# Fitting a nanobody to the helical face of a STAS domain

How do you cover a protein surface where oily side chains lie among polar and charged ones? Burying the oily groups is usually favorable, but a polar group stripped of its water needs a new partner. The target here, a STAS domain protein from a mine drainage metagenome, poses this problem across its helices and their adjoining loops.

The target sequence: MDYEIIVDQDSVGTLRCQGRLTLPASGGFATVSDQMKATGCRTWIVDLSGVDFIDSAGMWTLLMMRDVVMQMNGRLTLSGAAGQVAKALRLTRFDDLIGVEP

The starting nanobody (VHH): QVQLVESGGGLVQAGGSLRLSCAASGFTLSNSIVAWYRQAPGKEREWVAAINMASGGTRYADSVKGRFTISRDNAKNTVYLQMNSLKPEDTAVYYCNVIRFGPSGTIDDYWGQGTQVTVSA

Modelled complex:
């Protein structure tokens, strides 16, 4: 999984993800988490518009990202999910645990 | 045929314990997220706990942290919810939910029929 972090002038962090969100990206979560913390942002958007596949490990990574942001007394939302990824978010009830923007 | 069968519900006094089971047949629980939900009379269904069947990672709703433990037995294709220090507020029908991720990108959503848990004061 490829990603980038974008911080706007209102201190809103965006994690823009590309490709497949699966188990081989597991070593990347510690790095992503550290980078997110280093920005000081507490409002986060995870942009999934570039993600075309997710599995159980990918869903779990999103949950862990939510946990990190909540520990910083922040808020994390997901955006841009389509196709198989949107179905995964709907069926796992991520709306009840993490805010999801259209 | 795919089936999820919950069991282990019952009547218990406050402070007591119950262990719920969710046994799957017709598919293996690998590469799944298994969750327990509950619904009290007159209330919306709420998420309680979840386990990643591949890694064993667990998550809990704040209302049950420290009292409930979700676990797995891959050999028996079964997930458990150990419920300790039960309160009257835990009274609900408990449902097992399985979200199965197929290798081709298919996603299946399975629900059990539910098992009643009643906690008397």
């Amino acid at each position: 999984m490829d990603y980038e972090i974008i911080v706007d002038q209102d201190s809103v962090g965006t994690l823009r993800c590309q490709g497949r969100l699966t188990l081989p990206a597991s070593g990347g979560f510690a790095t992503v988490s550290d980078q997110m913390k280093a920005t000081g942002c507490r409002t986060w958007i995870v942009d999934l518009s570039g993600v075309d596949f997710i599995d159980s490990a990918g869903m779990w990574t999103l949950l862990m990202m939510r946990d990190v942001v909540m520990q910083m007394n922040g808020r994390l939302t997901l955006s841009g999910a389509a196709g198989q990824v949107a179905k995964a978010l709907r069926l796992t009830r991520f709306d009840d645990l993490i805010g999801v923007e259209p | 045929q795919v089936q999820l069968v919950e069991s282990g519900g019952g009547l218990v006094q406050a402070g007591g314990s119950l262990r719920l089971s969710c046994a799957a047949s017709g598919f293996t629980l690998s590469n799944s997220i298994v969750a327990w939900y509950r619904q009290a009379p007159g209330k919306e269904r709420e998420w309680v706990a979840a386990i990643n069947m591949a890694s064993g990672g667990t998550r809990y709703a704040d209302s049950v942290k420290g009292r409930f433990t979700i676990s797995r037995d891959n050999a028996k294709n079964t997930v458990y919810l150990q419920m300790n220090s039960l309160k009257p507020e835990d009274t609900a029908v408990y449902y097992c939910n399985v979200i199965r991720f197929g290798p081709s990108g298919t996603i299946d959503d399975y629900w059990g029929q539910g098992t009643q848990v009643t906690v008397s004061a």

All structures and outcomes below are a model's predictions, untested by experiment. Each variant is compared with the parent sequence, the best design up to that point, and its mutations are carried forward only if it becomes the new parent. Mutations are always in the nanobody, and numbering runs sequentially along each chain instead of following an antibody scheme.

## CDR2 and CDR3 against the helices

What does G57P do in CDR2, where the glycine only grazes the target's Trp60? The prediction hardly moves, and the parent sequence stays. Proline does rest against Trp60, but the added contact brings no evident benefit.

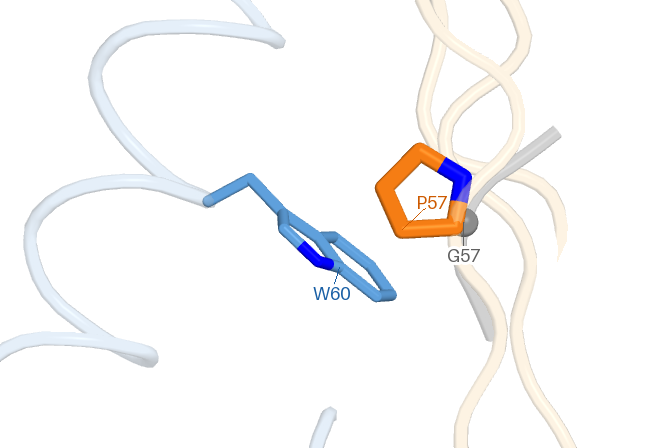
G57P beside the target's Trp60, with the old residue in gray, the new one in orange and the target in blue. In every panel, a dashed line is a polar contact in that particular model; the text counts only contacts that most of the models share.

Does charge matter at CDR3 position 109, where D109Q replaces an aspartate lying against the target's Leu91? The two designs are about level by the score. Glutamine keeps the Leu91 contact, which suggests that the aspartate's charge contributes little.

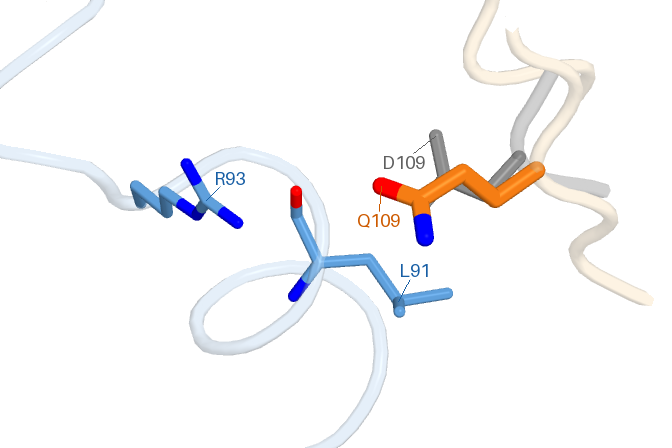
D109Q with the target's Leu91 and Arg93.

What about F101H+S104E? The binder's Phe101 lies across the target's Ile54, Asp55, Ser56, Met59 and Ala88, while its Ser104 just brushes the target's Phe53. This variant is far less likely to bind, by the model, which cannot place it reliably. A more polar ring or the new charge could be responsible.

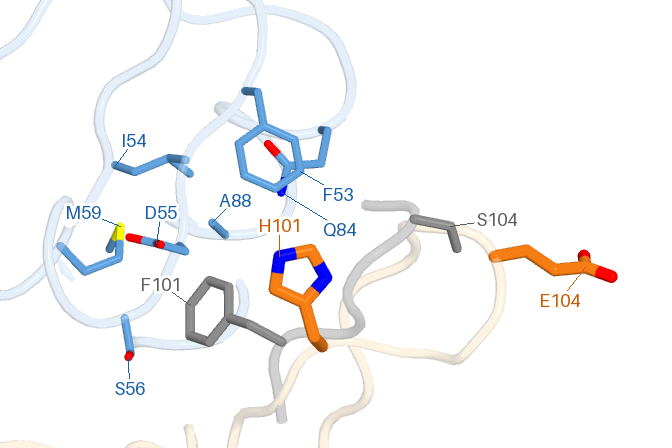
F101H+S104E laid onto the parent's pose, with target residues including Phe53, Ile54, Met59 and Ala88.

How does I99A+P103L+D109E fare? In the parent, Ile99 touches the target's Leu91 and Thr92, Pro103 skims its Phe53, and Asp109 meets its Leu91. The variant comes out ahead in the prediction and becomes the parent sequence. Ala99 keeps only Thr92, and Leu103 still scarcely reaches Phe53, but Glu109 holds Leu91 and adds a salt bridge to the target's Arg93. Glutamate's extra methylene plausibly brings its charge within reach, although no mutation can take sole credit.

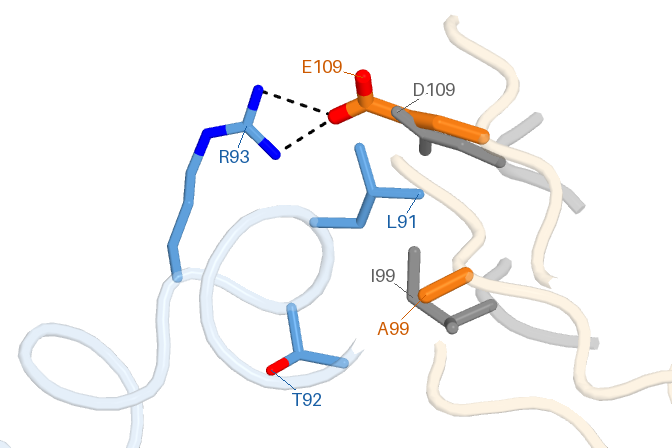
I99A+D109E with the target's Leu91, Thr92 and Arg93.

## Around the target's Ser56 and Trp60

What follows from N31H+T58M+R59V? The binder's Asn31 and Thr58 make only glancing contact with the target's Ser56 and Trp60, respectively. Its Arg59 lies along the target's Trp60 and Leu63, pairs with Asp67 and hydrogen-bonds to the Leu97 backbone. The calculation strongly disfavors this variant and finds no dependable binding arrangement. Valine may be too short to replace arginine's packing, but the other mutations could also contribute.

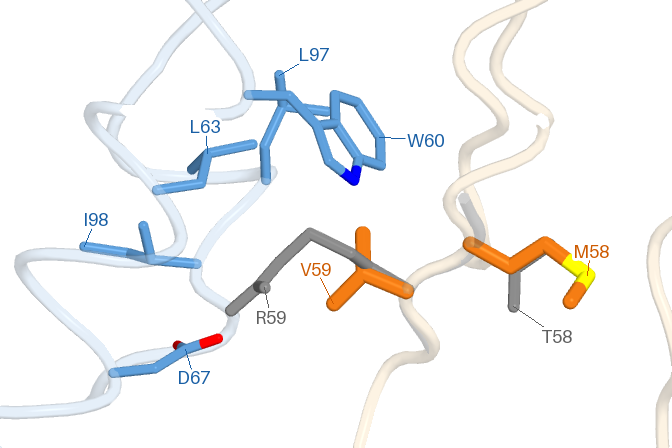
T58M+R59V laid onto the parent's pose, near the target's Trp60, Leu63, Asp67 and Leu97.

And N52Y+R59M, which replaces that same arginine along with an asparagine that touches the target's Trp60 and hydrogen-bonds to its Ser56 backbone? The pair is predicted to bind more weakly. Tyr52 meets the target's Met59, Trp60 and Leu63, and the binder's new methionine meets Trp60, Leu63 and Leu97. The old polar bonds are gone, and tyrosine's hydroxyl may be poorly accommodated among such oily neighbors.

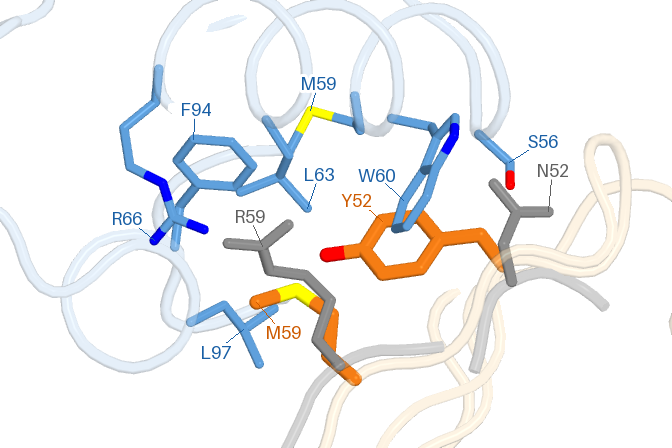
N52Y+R59M with target residues including Met59, Trp60, Leu63 and Leu97.

Where does N31D+N52H+G102D land? It changes that Asn52 again, plus two residues that graze the target's Ser56 and Phe53. The calculation has no clear preference, so the parent sequence remains. His52 hydrogen-bonds to the target's Ser56 and touches Ala57 and Trp60, apparently standing in for asparagine. Neither new aspartate engages the target much.

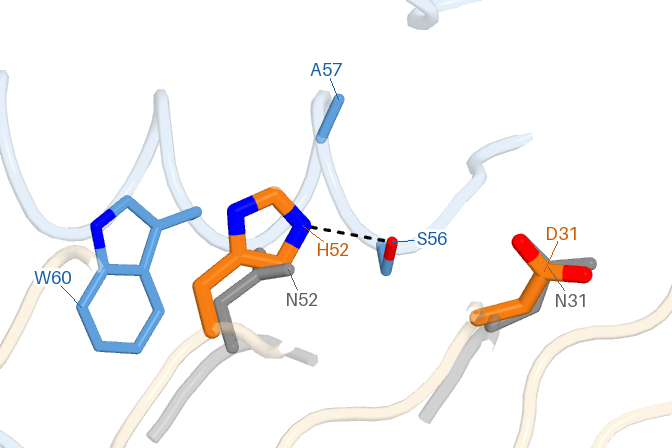
N31D+N52H with the target's Ser56, Ala57 and Trp60.

What happens with I33Q+F101W? The binder's Ile33, in CDR1, sits against the target's Ser56, Met59 and Trp60, and its Phe101 now covers Asp55, Ser56, Met59, Ala88 and Thr92. The variant is far inferior by the score, and its placement is uncertain. Glutamine may bury an unpaired amide, or tryptophan may crowd the site.

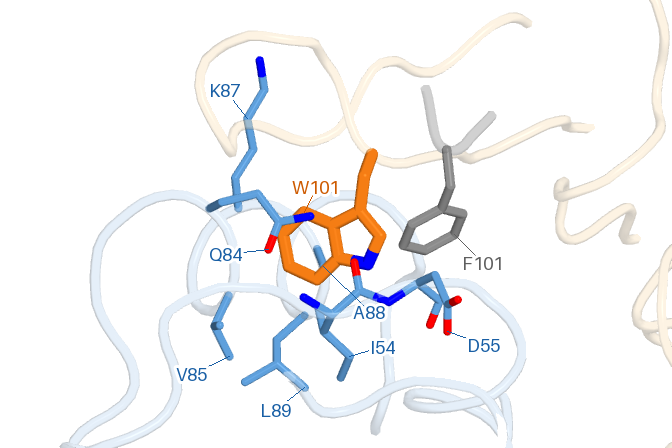
F101W laid onto the parent's pose, among target residues including Ile54, Asp55, Gln84 and Ala88.

## From the target's Leu91 across to its Leu63

How does the interface respond to A99N+E109M? The binder's Ala99 touches the target's Thr92, and its Glu109 contacts Leu91 while pairing with Arg93. The variant falls far behind in the prediction, with no trustworthy model of the complex. Methionine cannot form the salt bridge, but uncharged glutamine is tolerated here in the starting design, so a polar asparagine at position 99 is also a suspect.

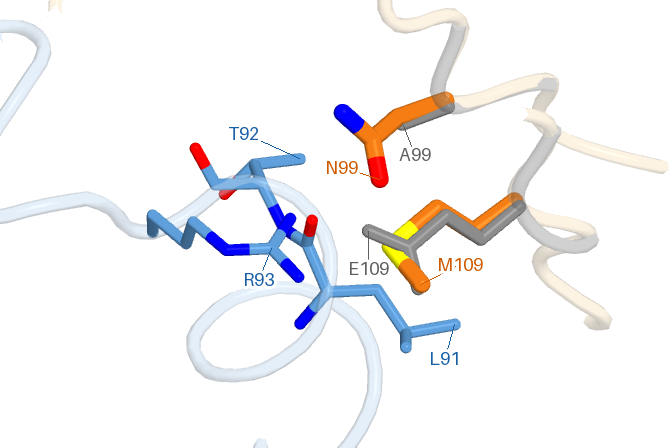
A99N+E109M laid onto the parent's pose, with the target's Leu91, Thr92 and Arg93.

What of N52L+R59W? Both old residues touch the target's Trp60, with the asparagine also bonded to its Ser56 and the arginine to its Asp67 and Leu97. Binding is much less likely, by the model, and no new contacts can be assigned with confidence. Tryptophan may be too bulky beside Trp60, or leucine may fail to repay the lost hydrogen bond.

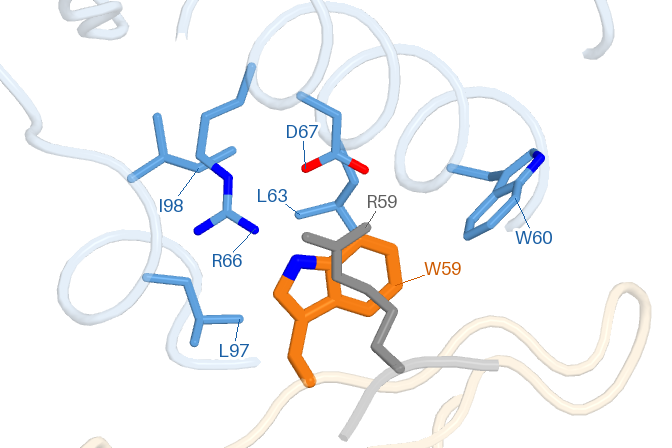
R59W with target residues including Trp60, Leu63, Asp67 and Leu97.

How does N52F+A99V compare, replacing the asparagine at the target's Ser56 and Trp60 and the alanine on its Thr92? It is predicted to bind more tightly and becomes the parent sequence. Phe52 settles against the target's Met59, Trp60, Leu63 and Leu97, while Val99 reaches both Leu91 and Thr92. The added nonpolar burial probably outweighs the lost hydrogen bonding, though each mutation's share is unknown.

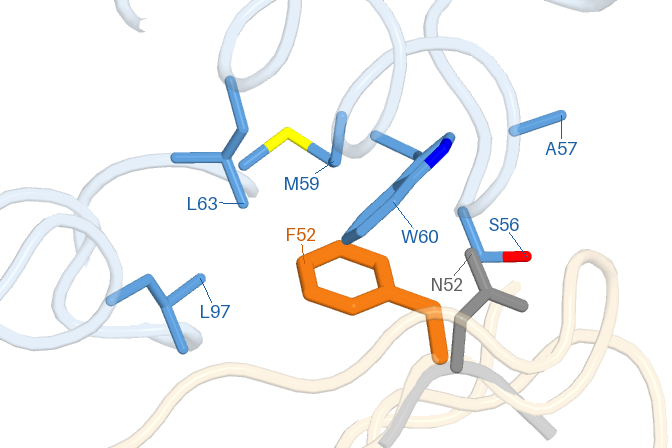
N52F with target residues including Met59, Trp60, Leu63 and Leu97.

What does N31V+F52I+G105P do? Besides that phenylalanine, it replaces the binder's Asn31, now hydrogen-bonded to the target's Ser56, and its Gly105, which skims Phe53 and Gln84. The variant is inferior by the score. Ile52 reaches only Ser56 and Trp60, Val31 loses the hydrogen bond, and Pro105 stays peripheral. Poorer coverage of the oily patch and the missing bond are both plausible causes.

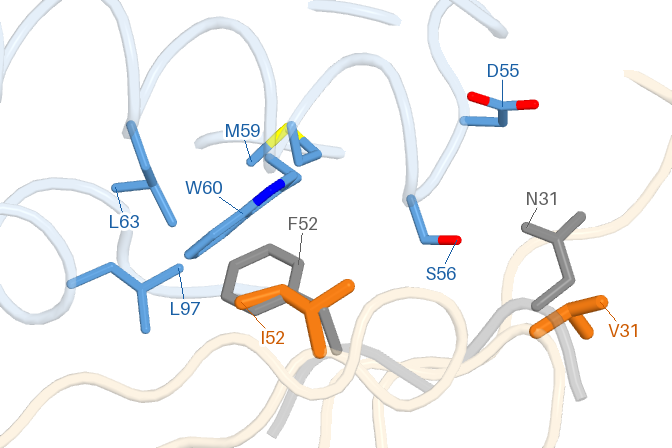
N31V+F52I with target residues including Ser56, Met59, Trp60 and Leu63.

## Along CDR2 and into CDR3

Does A54D change anything, given that the alanine only brushes the target's Ser56? The variant roughly ties with the parent in the prediction and is not kept. Asp54 gains a hydrogen bond to Ser56, perhaps just enough to pay for taking water away from its carboxylate.

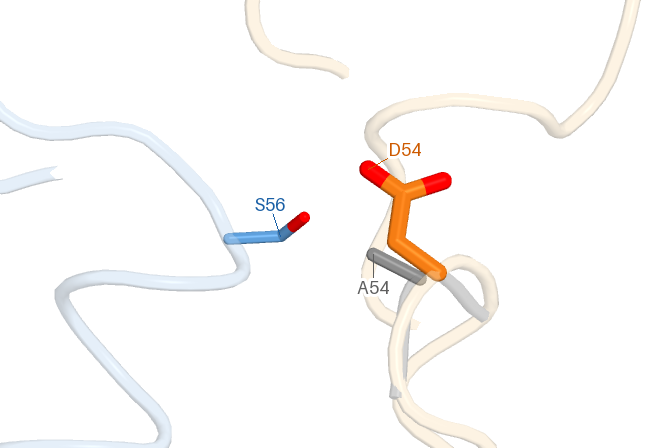
A54D beside the target's Ser56.

What does R59L do alone, when the arginine rests on the target's Trp60, Leu63 and Leu97 and forms a salt bridge with its Asp67? The calculation favors it, and it becomes the parent sequence. Leucine keeps the nonpolar contacts without the bridge. In the binder's framework, Trp47 now reaches the target's Val100, and Lys65 hydrogen-bonds to the target's Glu101 backbone. Well-fitted packing seems to matter more here than the charge pair.

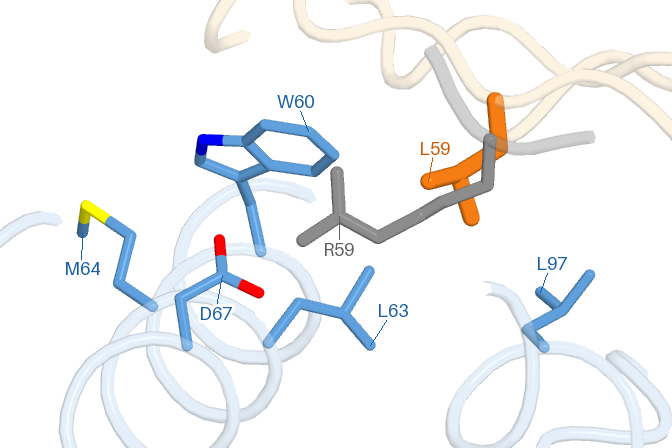
R59L with target residues including Trp60, Leu63, Asp67 and Leu97.

How do the two tyrosines of A54Y+F101Y fare? The binder's Ala54 now touches the target's Ala57, and its Phe101 spans Ile54, Asp55, Ser56, Met59 and Ala88. Predicted binding is weaker. Tyr54 reaches the target's Leu23, Tyr101 loses Met59, and the binder's Asn31 and Ser32 lose their hydrogen bonds to Ser56. Either larger side chain might be nudging CDR1 out of position.

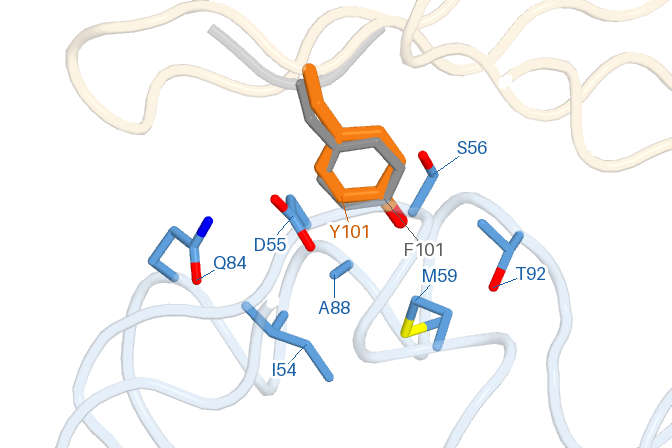
F101Y with target residues including Ile54, Ser56, Met59 and Ala88.

What comes of A54D+L59R+I107V? The alanine touches the target's Ala57, and the leucine its Trp60, Leu63 and Leu97. The isoleucine lies along the target's Gln84, Lys87, Ala88 and Leu91, with a backbone hydrogen bond to Lys87. This variant comes out behind in the prediction. Asp54 bonds to the target's Ser56, Arg59 regains its salt bridge, and Val107 keeps isoleucine's partners. Given the single mutations already seen, restoring arginine is the likeliest cause, though valine is not tested alone.

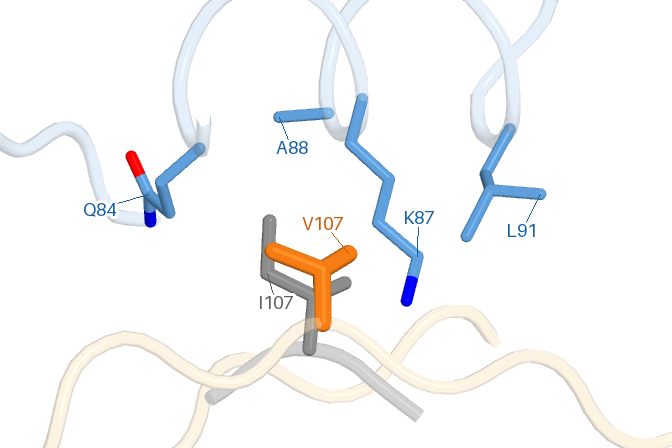
I107V with the target's Gln84, Lys87, Ala88 and Leu91.

## CDR3 beside the target's Phe53 loop

What if G105M puts a long side chain where glycine scarcely meets the target's Phe53 and Gln84? The result is about even by the score, and glycine stays. Methionine lies against both residues, while the binder's Phe101 loses the target's Met59, so gain and loss may cancel.

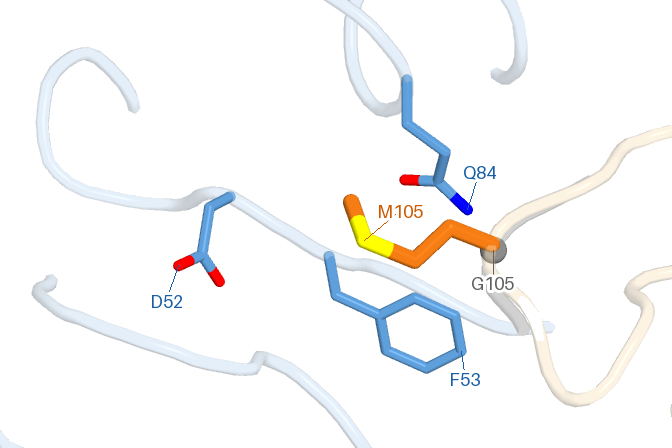
G105M with the target's Asp52, Phe53 and Gln84.

And what if F101T removes the ring that covers the target's Ile54, Asp55, Ser56, Met59 and Ala88? The variant is about as likely to bind, by the model, and the parent sequence stands. Thr101 touches Asp55 and hydrogen-bonds to the Ser56 backbone. That bond may offset the lost packing, but the contacts do not fully explain the tie.

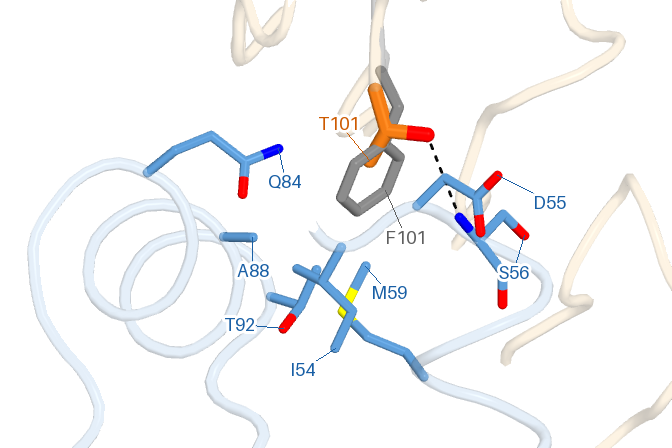
F101T with target residues including Ile54, Asp55, Ser56 and Met59.

## The interface as a whole

The best design carries N52F+R59L+I99V+P103L+D109E. It is far superior to the start by the score, and its interface is predicted with confidence.

Its sequence: QVQLVESGGGLVQAGGSLRLSCAASGFTLSNSIVAWYRQAPGKEREWVAAIFMASGGTLYADSVKGRFTISRDNAKNTVYLQMNSLKPEDTAVYYCNVVRFGLSGTIDEYWGQGTQVTVSA

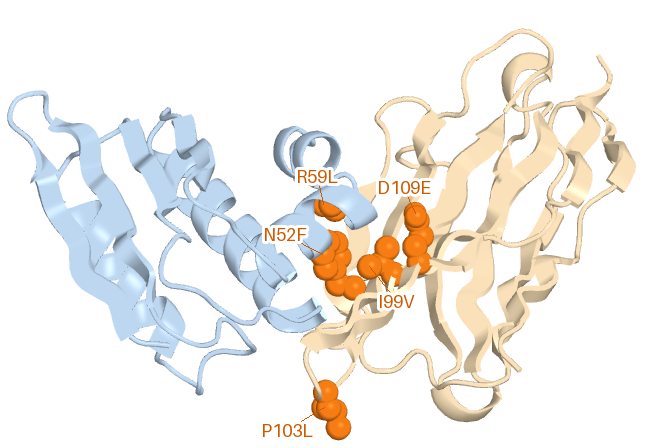
The final complex, with the target in pale blue, the binder in pale orange and side chains that differ from the start as orange spheres.

What does this target want from a binder? The predictions favor nonpolar side chains of the right shape over its Trp60 and Leu63, namely phenylalanine at binder position 52 and leucine at 59. Only the leucine's benefit is shown in isolation. Along the target's Leu91, Thr92 and Arg93, they favor a compact nonpolar residue at binder position 99 and a glutamate at 109 that can reach the arginine. The binder's Ile33, Ile107 and framework Tyr37 and Trp47 supply further packing, while its Asn31 and Ser32 hydrogen-bond to the target's Ser56. Position 101 accepts phenylalanine or threonine, and extra contacts at 54, 57 or 105 bring little.

The predictions disfavor variants with histidine, tryptophan or tyrosine at 101, or with polar amides at 33 or 99. They also disfavor those with tyrosine, leucine or isoleucine at 52, or valine, methionine or tryptophan at 59. Each of these appears only alongside other mutations, so the blame is uncertain, but together they suggest that a nonpolar side chain must also fit the surface it covers.